Scientist: A serine in a loop stands out at this site, which also holds several aromatic side chains. The target is a dienelactone hydrolase domain-containing protein from Ferrimonas: MSTHWLITDIWGQHATLDPFLRRLEAIAPDWQVLDPYSGQRFAFEDETQAYQYFLHRCSKATYQQKLEAVLEQAQQPLTLLACSAGANALWPLLDGPLASKIRKAVLVYGSTIPEQPITPRCDTALLLCRGDNGVTGHQERLAQHSTLLLSDAPHGFLNPRAPGYHPDAAAEAEAWLQQQLTR

The starting design is a 63-residue minibinder: MRIALVLAEDADGEIRLKEFPDAEAARRFIEENRDRYRFPEGEPFEVRASLAEVDFARFRGEI

Predicted starting complex, target first:
Amino acid sequence: MSTHWLITDIWGQHATLDPFLRRLEAIAPDWQVLDPYSGQRFAFEDETQAYQYFLHRCSKATYQQKLEAVLEQAQQPLTLLACSAGANALWPLLDGPLASKIRKAVLVYGSTIPEQPITPRCDTALLLCRGDNGVTGHQERLAQHSTLLLSDAPHGFLNPRAPGYHPDAAAEAEAWLQQQLTR
Amino acid sequence: MRIALVLAEDADGEIRLKEFPDAEAARRFIEENRDRYRFPEGEPFEVRASLAEVDFARFRGEI
């Protein structure tokens, strides 16, 4: 049974996710994916449409509940990589009882993280965008209980579908993510 | 203002959200295009037409 999970952003399981998952397979052979849309692939026209559908079909609260179900069913501690909306769903769980189900949490540019003060109870790494609201104002607190890397790239820079996609910054960040996910 | 959306799955297995002014227009699209798309939901659904009343800063803070 897989112990590695990707918790997607609002774009879900789009075609550009497949190459990203193949690169993650260098870390572990069987990544499972949690997405807001029950595995359906969407060709959203833009981020606004993706967000509008995310609110309709899922929402932050529902995405958190889906992730809770994954953690509750886990038979071994999990390694999680969570992006954007997925990171927002994961963050509040790291300070609660389900943190015992997590070996390593790696969270990428979840915009609600800087203003939700928690103390992670598991090994936690954050990759945040310096330009996102609250990041620079809270970075000392965030680094106190988590491994923290800040990027100058815009929100969404890992995802080729996102308007903030930045391929050089993405490649650099993926090297760091692989280091965090291997340790 | 509300609009009607239809989930239309093409041959590649990707789902597009098609927008219509109302449910009748959306159902007509479904009936006229059954041989071109799959419709996983079968029926249209309504959403707000605009996020104009939603501050984009709030939108960014939720993803």
């Amino acid at each position: 049974m897989s112990t590695h999970w990707l918790i997607t952003d609002i774009w879900g399981q789009h075609a550009t996710l497949d190459p990203f998952l193949r690169r993650l397979e260098a870390i572990a052979p069987d990544w499972q994916v949690l997405d807001p849309y029950s595995g359906q692939r969407f060709a959203f026209e833009d981020e606004t449409q993706a967000y509008q559908y995310f609110l309709h079909r899922c929402s932050k609260a529902t995405y958190q509940q889906k992730l809770e179900a994954v953690l509750e069913q886990a038979q071994q501690p999990l390694t999680l990589l969570a992006c954007s909306a997925g990171a927002n769903a994961l963050w509040p769980l790291l300070d609660g009882p389900l943190a015992s189900k997590i070996r390593k949490a790696v969270l990428v540019y979840g915009s609600t993280i800087p203003e939700q003060p928690i103390t992670p109870r598991c090994d936690t790494a954050l990759l945040l965008c310096r330009g996102d609201n609250g990041v620079t104002g809270h970075q000392e607190r965030l680094a106190q209980h988590s491994t923290l890397l800040l990027s100058d790239a815009p929100h969404g820079f890992l995802n080729p579908r996102a308007p903030g996609y930045h391929p050089d910054a993405a490649a650099e960040a993926e090297a760091w993510l692989q280091q965090q996910l291997t340790r | 203002m509300r609009i009607a959306l239809v989930l239309a799955e093409d041959a590649d297995g990707e789902i597009r959200l098609k927008e219509f002014p109302d449910a009748e227009a959306a159902r007509r699209f479904i009936e006229e295009n059954r041989d071109r798309y799959r419709f996983p939901e079968g029926e249209p659904f309504e959403v707000r037409a605009s996020l104009a009343e939603v501050d984009f800063a709030r939108f960014r803070g939720e993803i």

Colleague: That serine is the target's S84. Every structure and binding outcome here is computed rather than measured.

Scientist: Each candidate is compared with the parent, the best design so far. Is the binder replacement A49G harmful or helpful?

Colleague: Harmful, the prediction says, so the parent stays. Either residue, in the binder's second helix, only grazes target Q52. The contacts don't explain the loss, though glycine's flexibility may unsettle the helix.

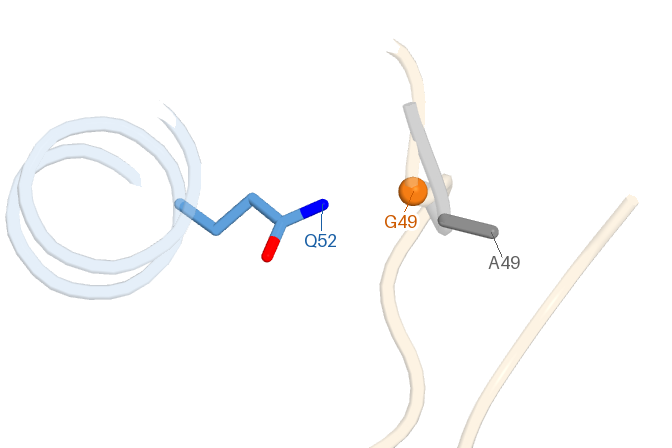
A49G near target Q52, with the old binder laid onto the new pose; the old side chain is gray, the new orange and target residues blue. Throughout, dashed lines are the polar contacts of just the one model drawn; the text follows the consensus of the predictions, so the two can differ.

Scientist: Would I15L+R60K tighten or loosen the grip on the target?

Colleague: Loosen it, as modelled. K60 keeps the salt bridge to target E47. L15, on the second strand, still lies against target Q40 and F42, but loses the backbone hydrogen bond to R41. Weaker strand pairing may be responsible, though neither replacement is isolated.

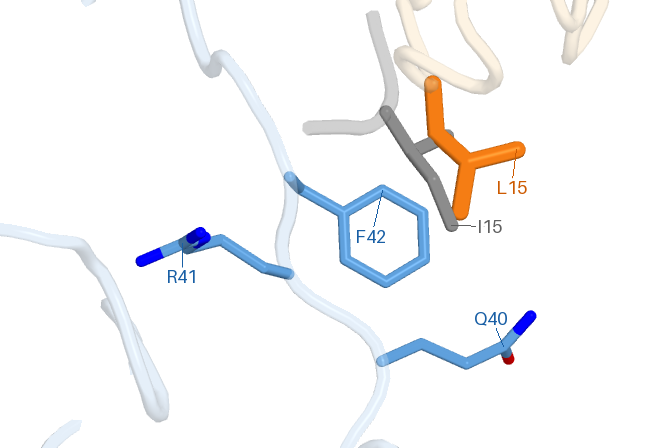
I15L beside target Q40, R41 and F42.

Scientist: Is binding better after F45Y, or not?

Colleague: Predicted better, yes, and this becomes the parent. Both rings, on the third strand, rest on target Y53 and H56. The pose shifts, bringing binder F56 against target E47 and T48, while binder I63 leaves target I10 and Y51. The added hydroxyl shows no hydrogen bond to the target, so the gain may come from that resettling.

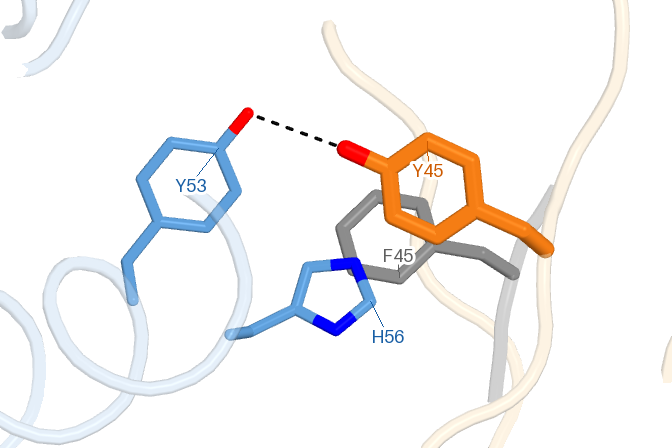
F45Y beside target Y53 and H56.

Scientist: What happens to affinity when Y45R+D55A is introduced?

Colleague: Predicted affinity falls. R45 hydrogen-bonds to target H56 but gives up Y53, and A55 loses a glancing contact with target Y51. The pose also moves. An aromatic ring probably suits Y53 better than a flexible, charged chain, although either replacement could contribute.

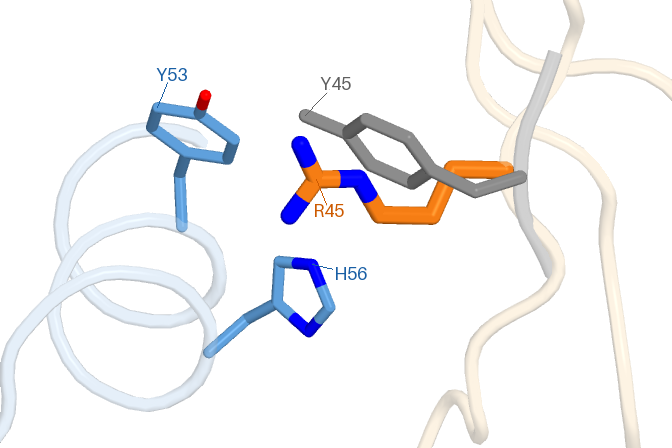
Y45R beside target Y53 and H56.

Scientist: Does L17H+E41Q+Y45H harm or help?

Colleague: It is predicted to do great harm, and no reliable pose emerges. In the parent, L17 and Y45 both press on target Y53, while binder E41 merely brushes target Q40. Polar histidines may cover Y53 poorly, but there are no new contacts to confirm that.

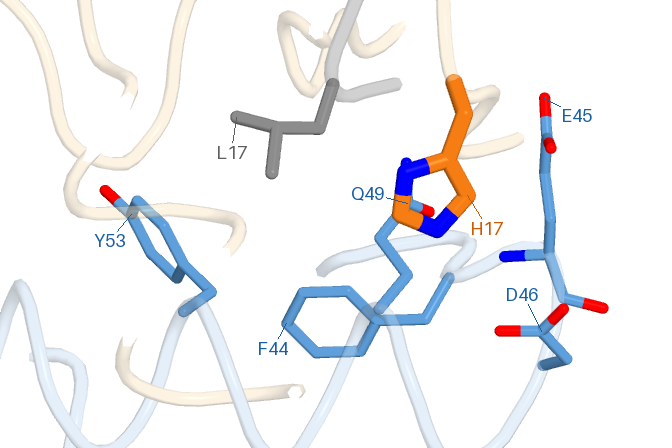
L17H laid onto the earlier design's pose, near target F44, Q49 and Y53.

Scientist: Would L7F+F59A tighten or loosen the hold?

Colleague: Loosen it greatly, by prediction, leaving the binder's placement uncertain. The parent's L7 sits against target F42 and Y53, and its F59, in the second helix, nestles among target I10, Y51 and A85. A larger residue might crowd the first patch, while alanine could leave the second unfilled.

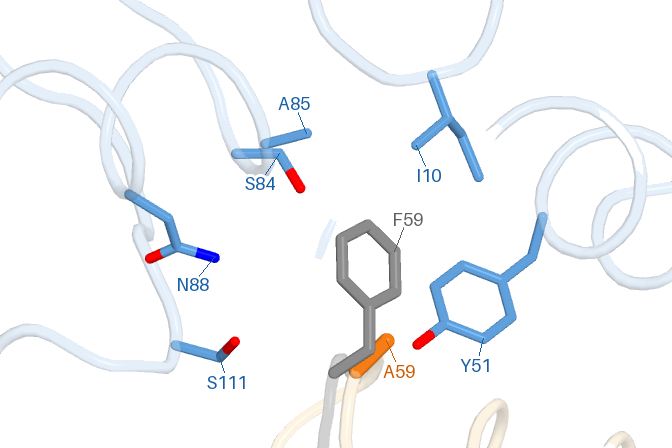
F59A with target I10, Y51, A85 and S111.

Scientist: Is binding better after F59R alone?

Colleague: No, it's predicted to be worse. Arginine abandons target I10, Y51 and A85, loses the backbone hydrogen bond to S111, and only skims N133 in a shifted pose. That largely nonpolar patch seems to prefer a hydrophobic ring to a charge.

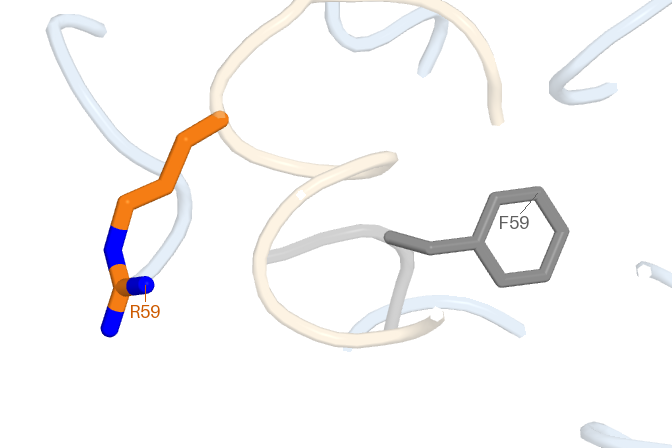
F59R with the old binder laid onto the new pose and no target residue close enough to draw.

Scientist: What happens to affinity with L5I+A49P?

Colleague: Computed affinity rises, and both replacements carry forward. Position 5, on the first strand, has no lasting target contact either way. P49 gains a backbone hydrogen bond to target Q52, and binder D55 now engages target Y51. Proline may steady the backbone where glycine loosened it, though I5 could also help within the fold.

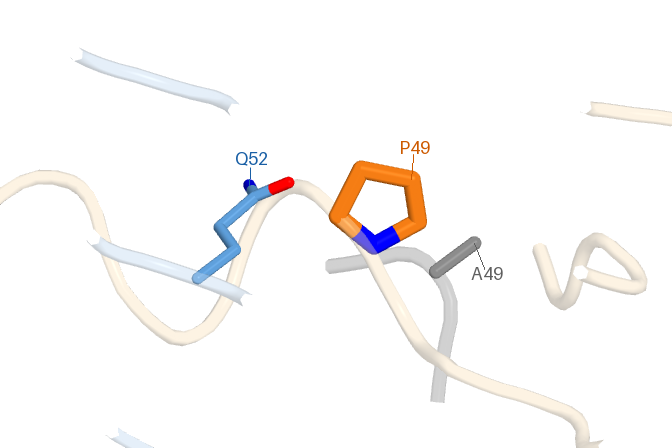
A49P beside target Q52.

Scientist: Is D10N+K18F harmful or helpful?

Colleague: Neither, apparently: predicted binding is about the same, so the parent stays. Neither strand position holds onto the target before or after, which fits the outcome. Binder E14 gains contact with target R41 to no evident benefit.

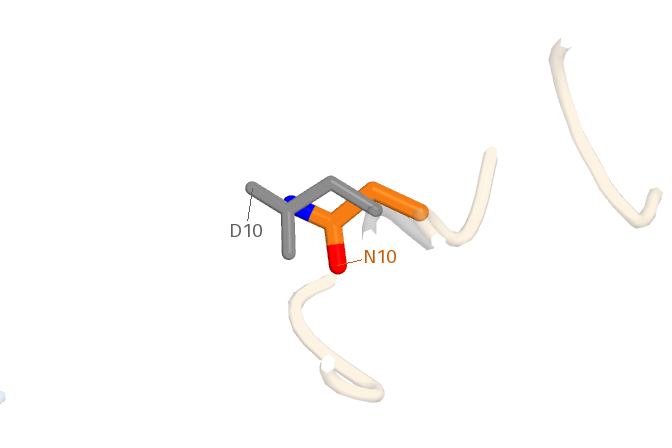
D10N, with no target residue close enough to draw.

Scientist: Would Y45L tighten or loosen the grip?

Colleague: Loosen it, in the model. Leucine hardly reaches target Y53 and H56, where tyrosine lies against both. Binder V47 picks up H56, apparently without compensating. Hydrophobicity alone seems insufficient here; the reach and flat face of a ring probably matter.

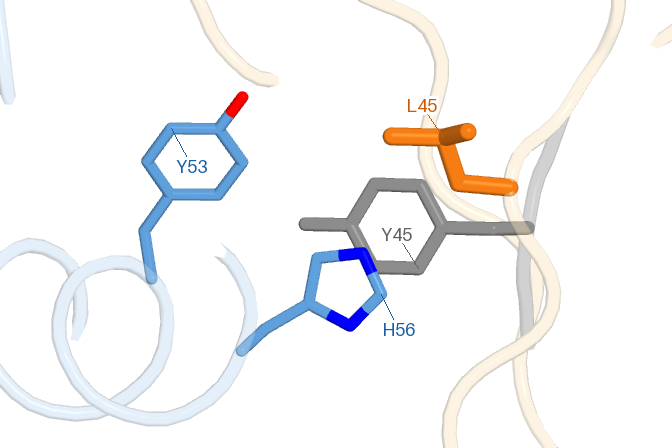
Y45L beside target Y53 and H56.

Scientist: Is binding better after I15Y+R16M+F59L, or not?

Colleague: It's predicted to be far worse. Y15 keeps the strand pairing and adds a hydrogen bond to target Q40, but M16 lets go of target A43. In the shifted pose, L59 trades target I10, Y51 and A85 for N133. Losing that ring is a plausible cause, although the three replacements can't be separated.

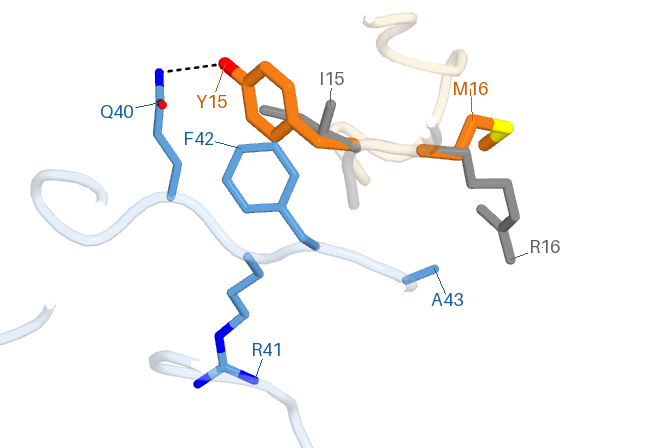
I15Y+R16M beside target Q40, R41, F42 and A43.

Scientist: What does E62N do to affinity?

Colleague: Expected affinity falls. E62, in the binder's terminal loop, only brushes target N133, whereas N62 hydrogen-bonds to target Y51 and, through its backbone, N88. However, the pose moves, parting binder D55 from target Y51 and binder F56 from target E47. The loop's gains may come at the helix's expense.

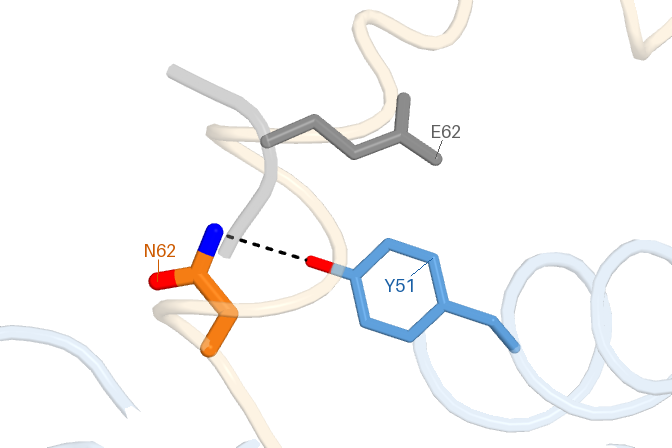
E62N near target Y51, with the old binder laid onto the new pose.

Scientist: Is K18F+G42N+D55A harmful or helpful?

Colleague: Helpful, according to the prediction, and this candidate becomes the parent. F18 and the loop residue N42 make no stable target contact, while A55 keeps aspartate's packing and backbone hydrogen bond with target Y51. Binder E14 gains target R41, as it does with the neutral D10N+K18F, so the contacts don't explain the improvement. Alanine's preference for helices might contribute.

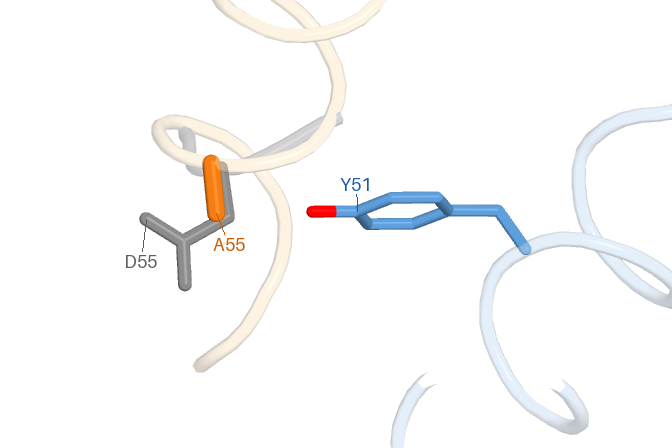
D55A beside target Y51.

Scientist: Would G13Y+F59A tighten or loosen the hold?

Colleague: Loosen it sharply, as computed. The pose shifts, and Y13 pairs with the backbone of target R41 and A43, the partners of binder I15 in the parent. A59 loses target I10, Y51 and A85, and binder A55 also leaves Y51. Both the strand and the helix appear disturbed.

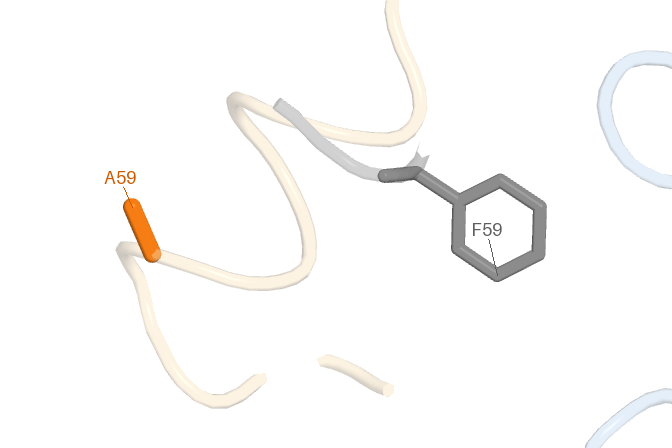
F59A with the old binder laid onto the new pose and no target residue near enough to show.

Scientist: Does R16Q+L17M make binding better?

Colleague: No, predicted binding is far worse. Neutral Q16 cannot keep arginine's salt bridge to target E45. M17 still meets target F44, Q49 and Y53, but loses F42 and the backbone hydrogen bond to Q49. Charge and shape may both matter along this strand.

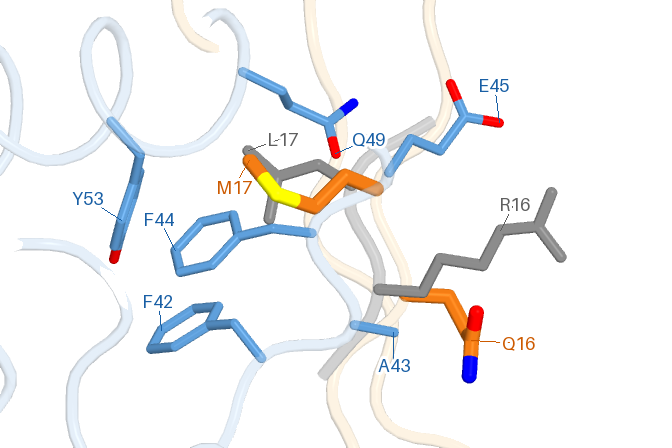
R16Q+L17M with target F42, F44, E45, Q49 and Y53.

Scientist: What happens to affinity when R16M+R58Y is introduced?

Colleague: Modelled affinity falls steeply. The salt bridge to target E45 disappears again. In the second helix, Y58 lacks arginine's backbone hydrogen bond to target S111, and binder R60 loses its own to target H155. The repeated loss points toward R16, without isolating it.

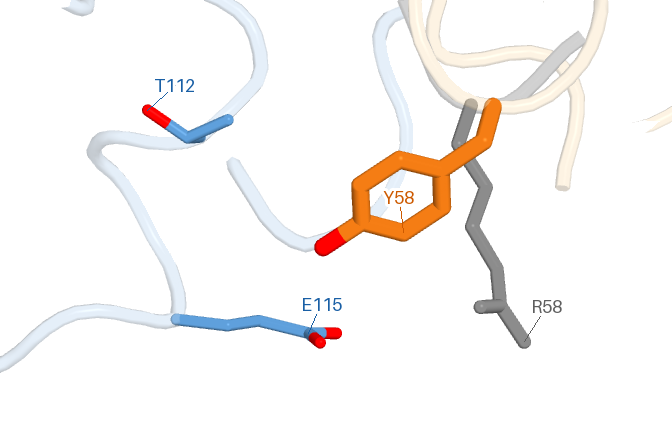
R58Y near target T112 and E115.

Scientist: Is L17K+F59L harmful or helpful?

Colleague: Very harmful, by prediction, with no trustworthy pose to inspect. Lysine would put a charge where the parent's L17 meets target F42, F44 and Y53, and L59 removes the ring beside target Y51. Two hydrophobic anchors are probably weakened together.

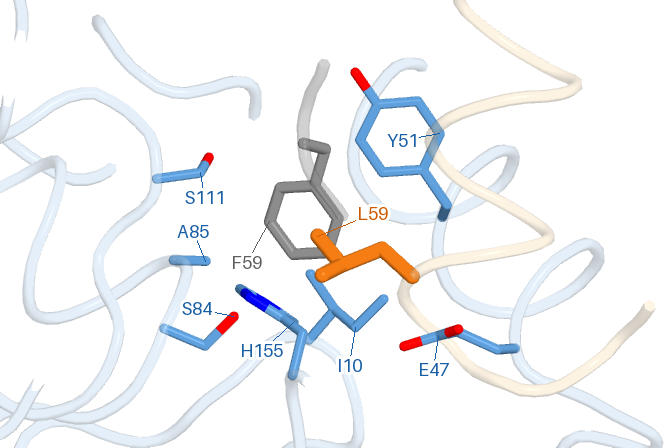
F59L laid onto the earlier design's pose, near target I10, Y51 and A85.

Scientist: Would E14M+I15R tighten or loosen the grip?

Colleague: Neither, the prediction suggests, so the parent stays. M14 adds contact with target F42, and R15 preserves the strand pairing while hydrogen-bonding to target Q40. Meanwhile, binder L7 loses target Y53 and binder L17 loses target F42, so gains and losses may cancel.

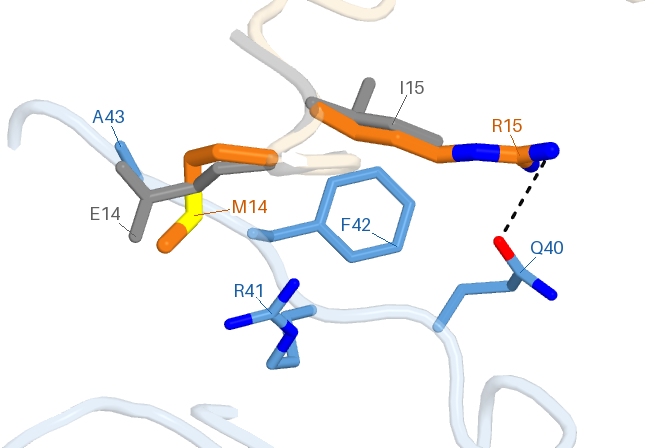
E14M+I15R beside target Q40, R41, F42 and A43.

Scientist: Which design is best overall?

Colleague: The one carrying L5I+K18F+G42N+F45Y+A49P+D55A, which has a confidently modelled interface and is predicted to bind far better than the start: MRIAIVLAEDADGEIRLFEFPDAEAARRFIEENRDRYRFPENEPYEVRPSLAEVAFARFRGEI

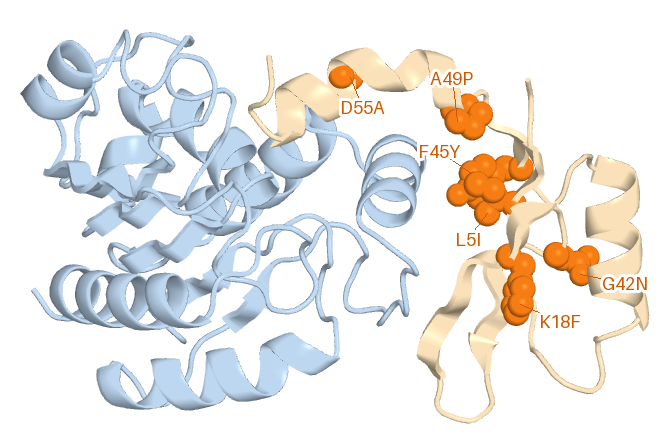
The final complex, with the target pale blue, the binder pale orange and side chains that differ from the start as orange spheres.

Scientist: So what does this target want from a binder?

Colleague: The predictions favor a strand whose position 15 pairs with the backbone of target R41 and A43; isoleucine serves, as does arginine alongside M14. They also favor binder R16 opposite target E45, and leucines at 7 and 17 against target F42 and Y53, though that evidence comes from combined replacements.

Single replacements support two binder rings: tyrosine at 45 against target Y53 and H56, and phenylalanine at 59 among target I10, Y51 and A85. In the second helix, the favored design has P49 and A55 making backbone hydrogen bonds to target Q52 and Y51, respectively.

The predictions argue against shrinking or charging either ring position, placing polar residues at 17 or glycine at 49, and gaining contacts in the terminal loop that cost the helix its own.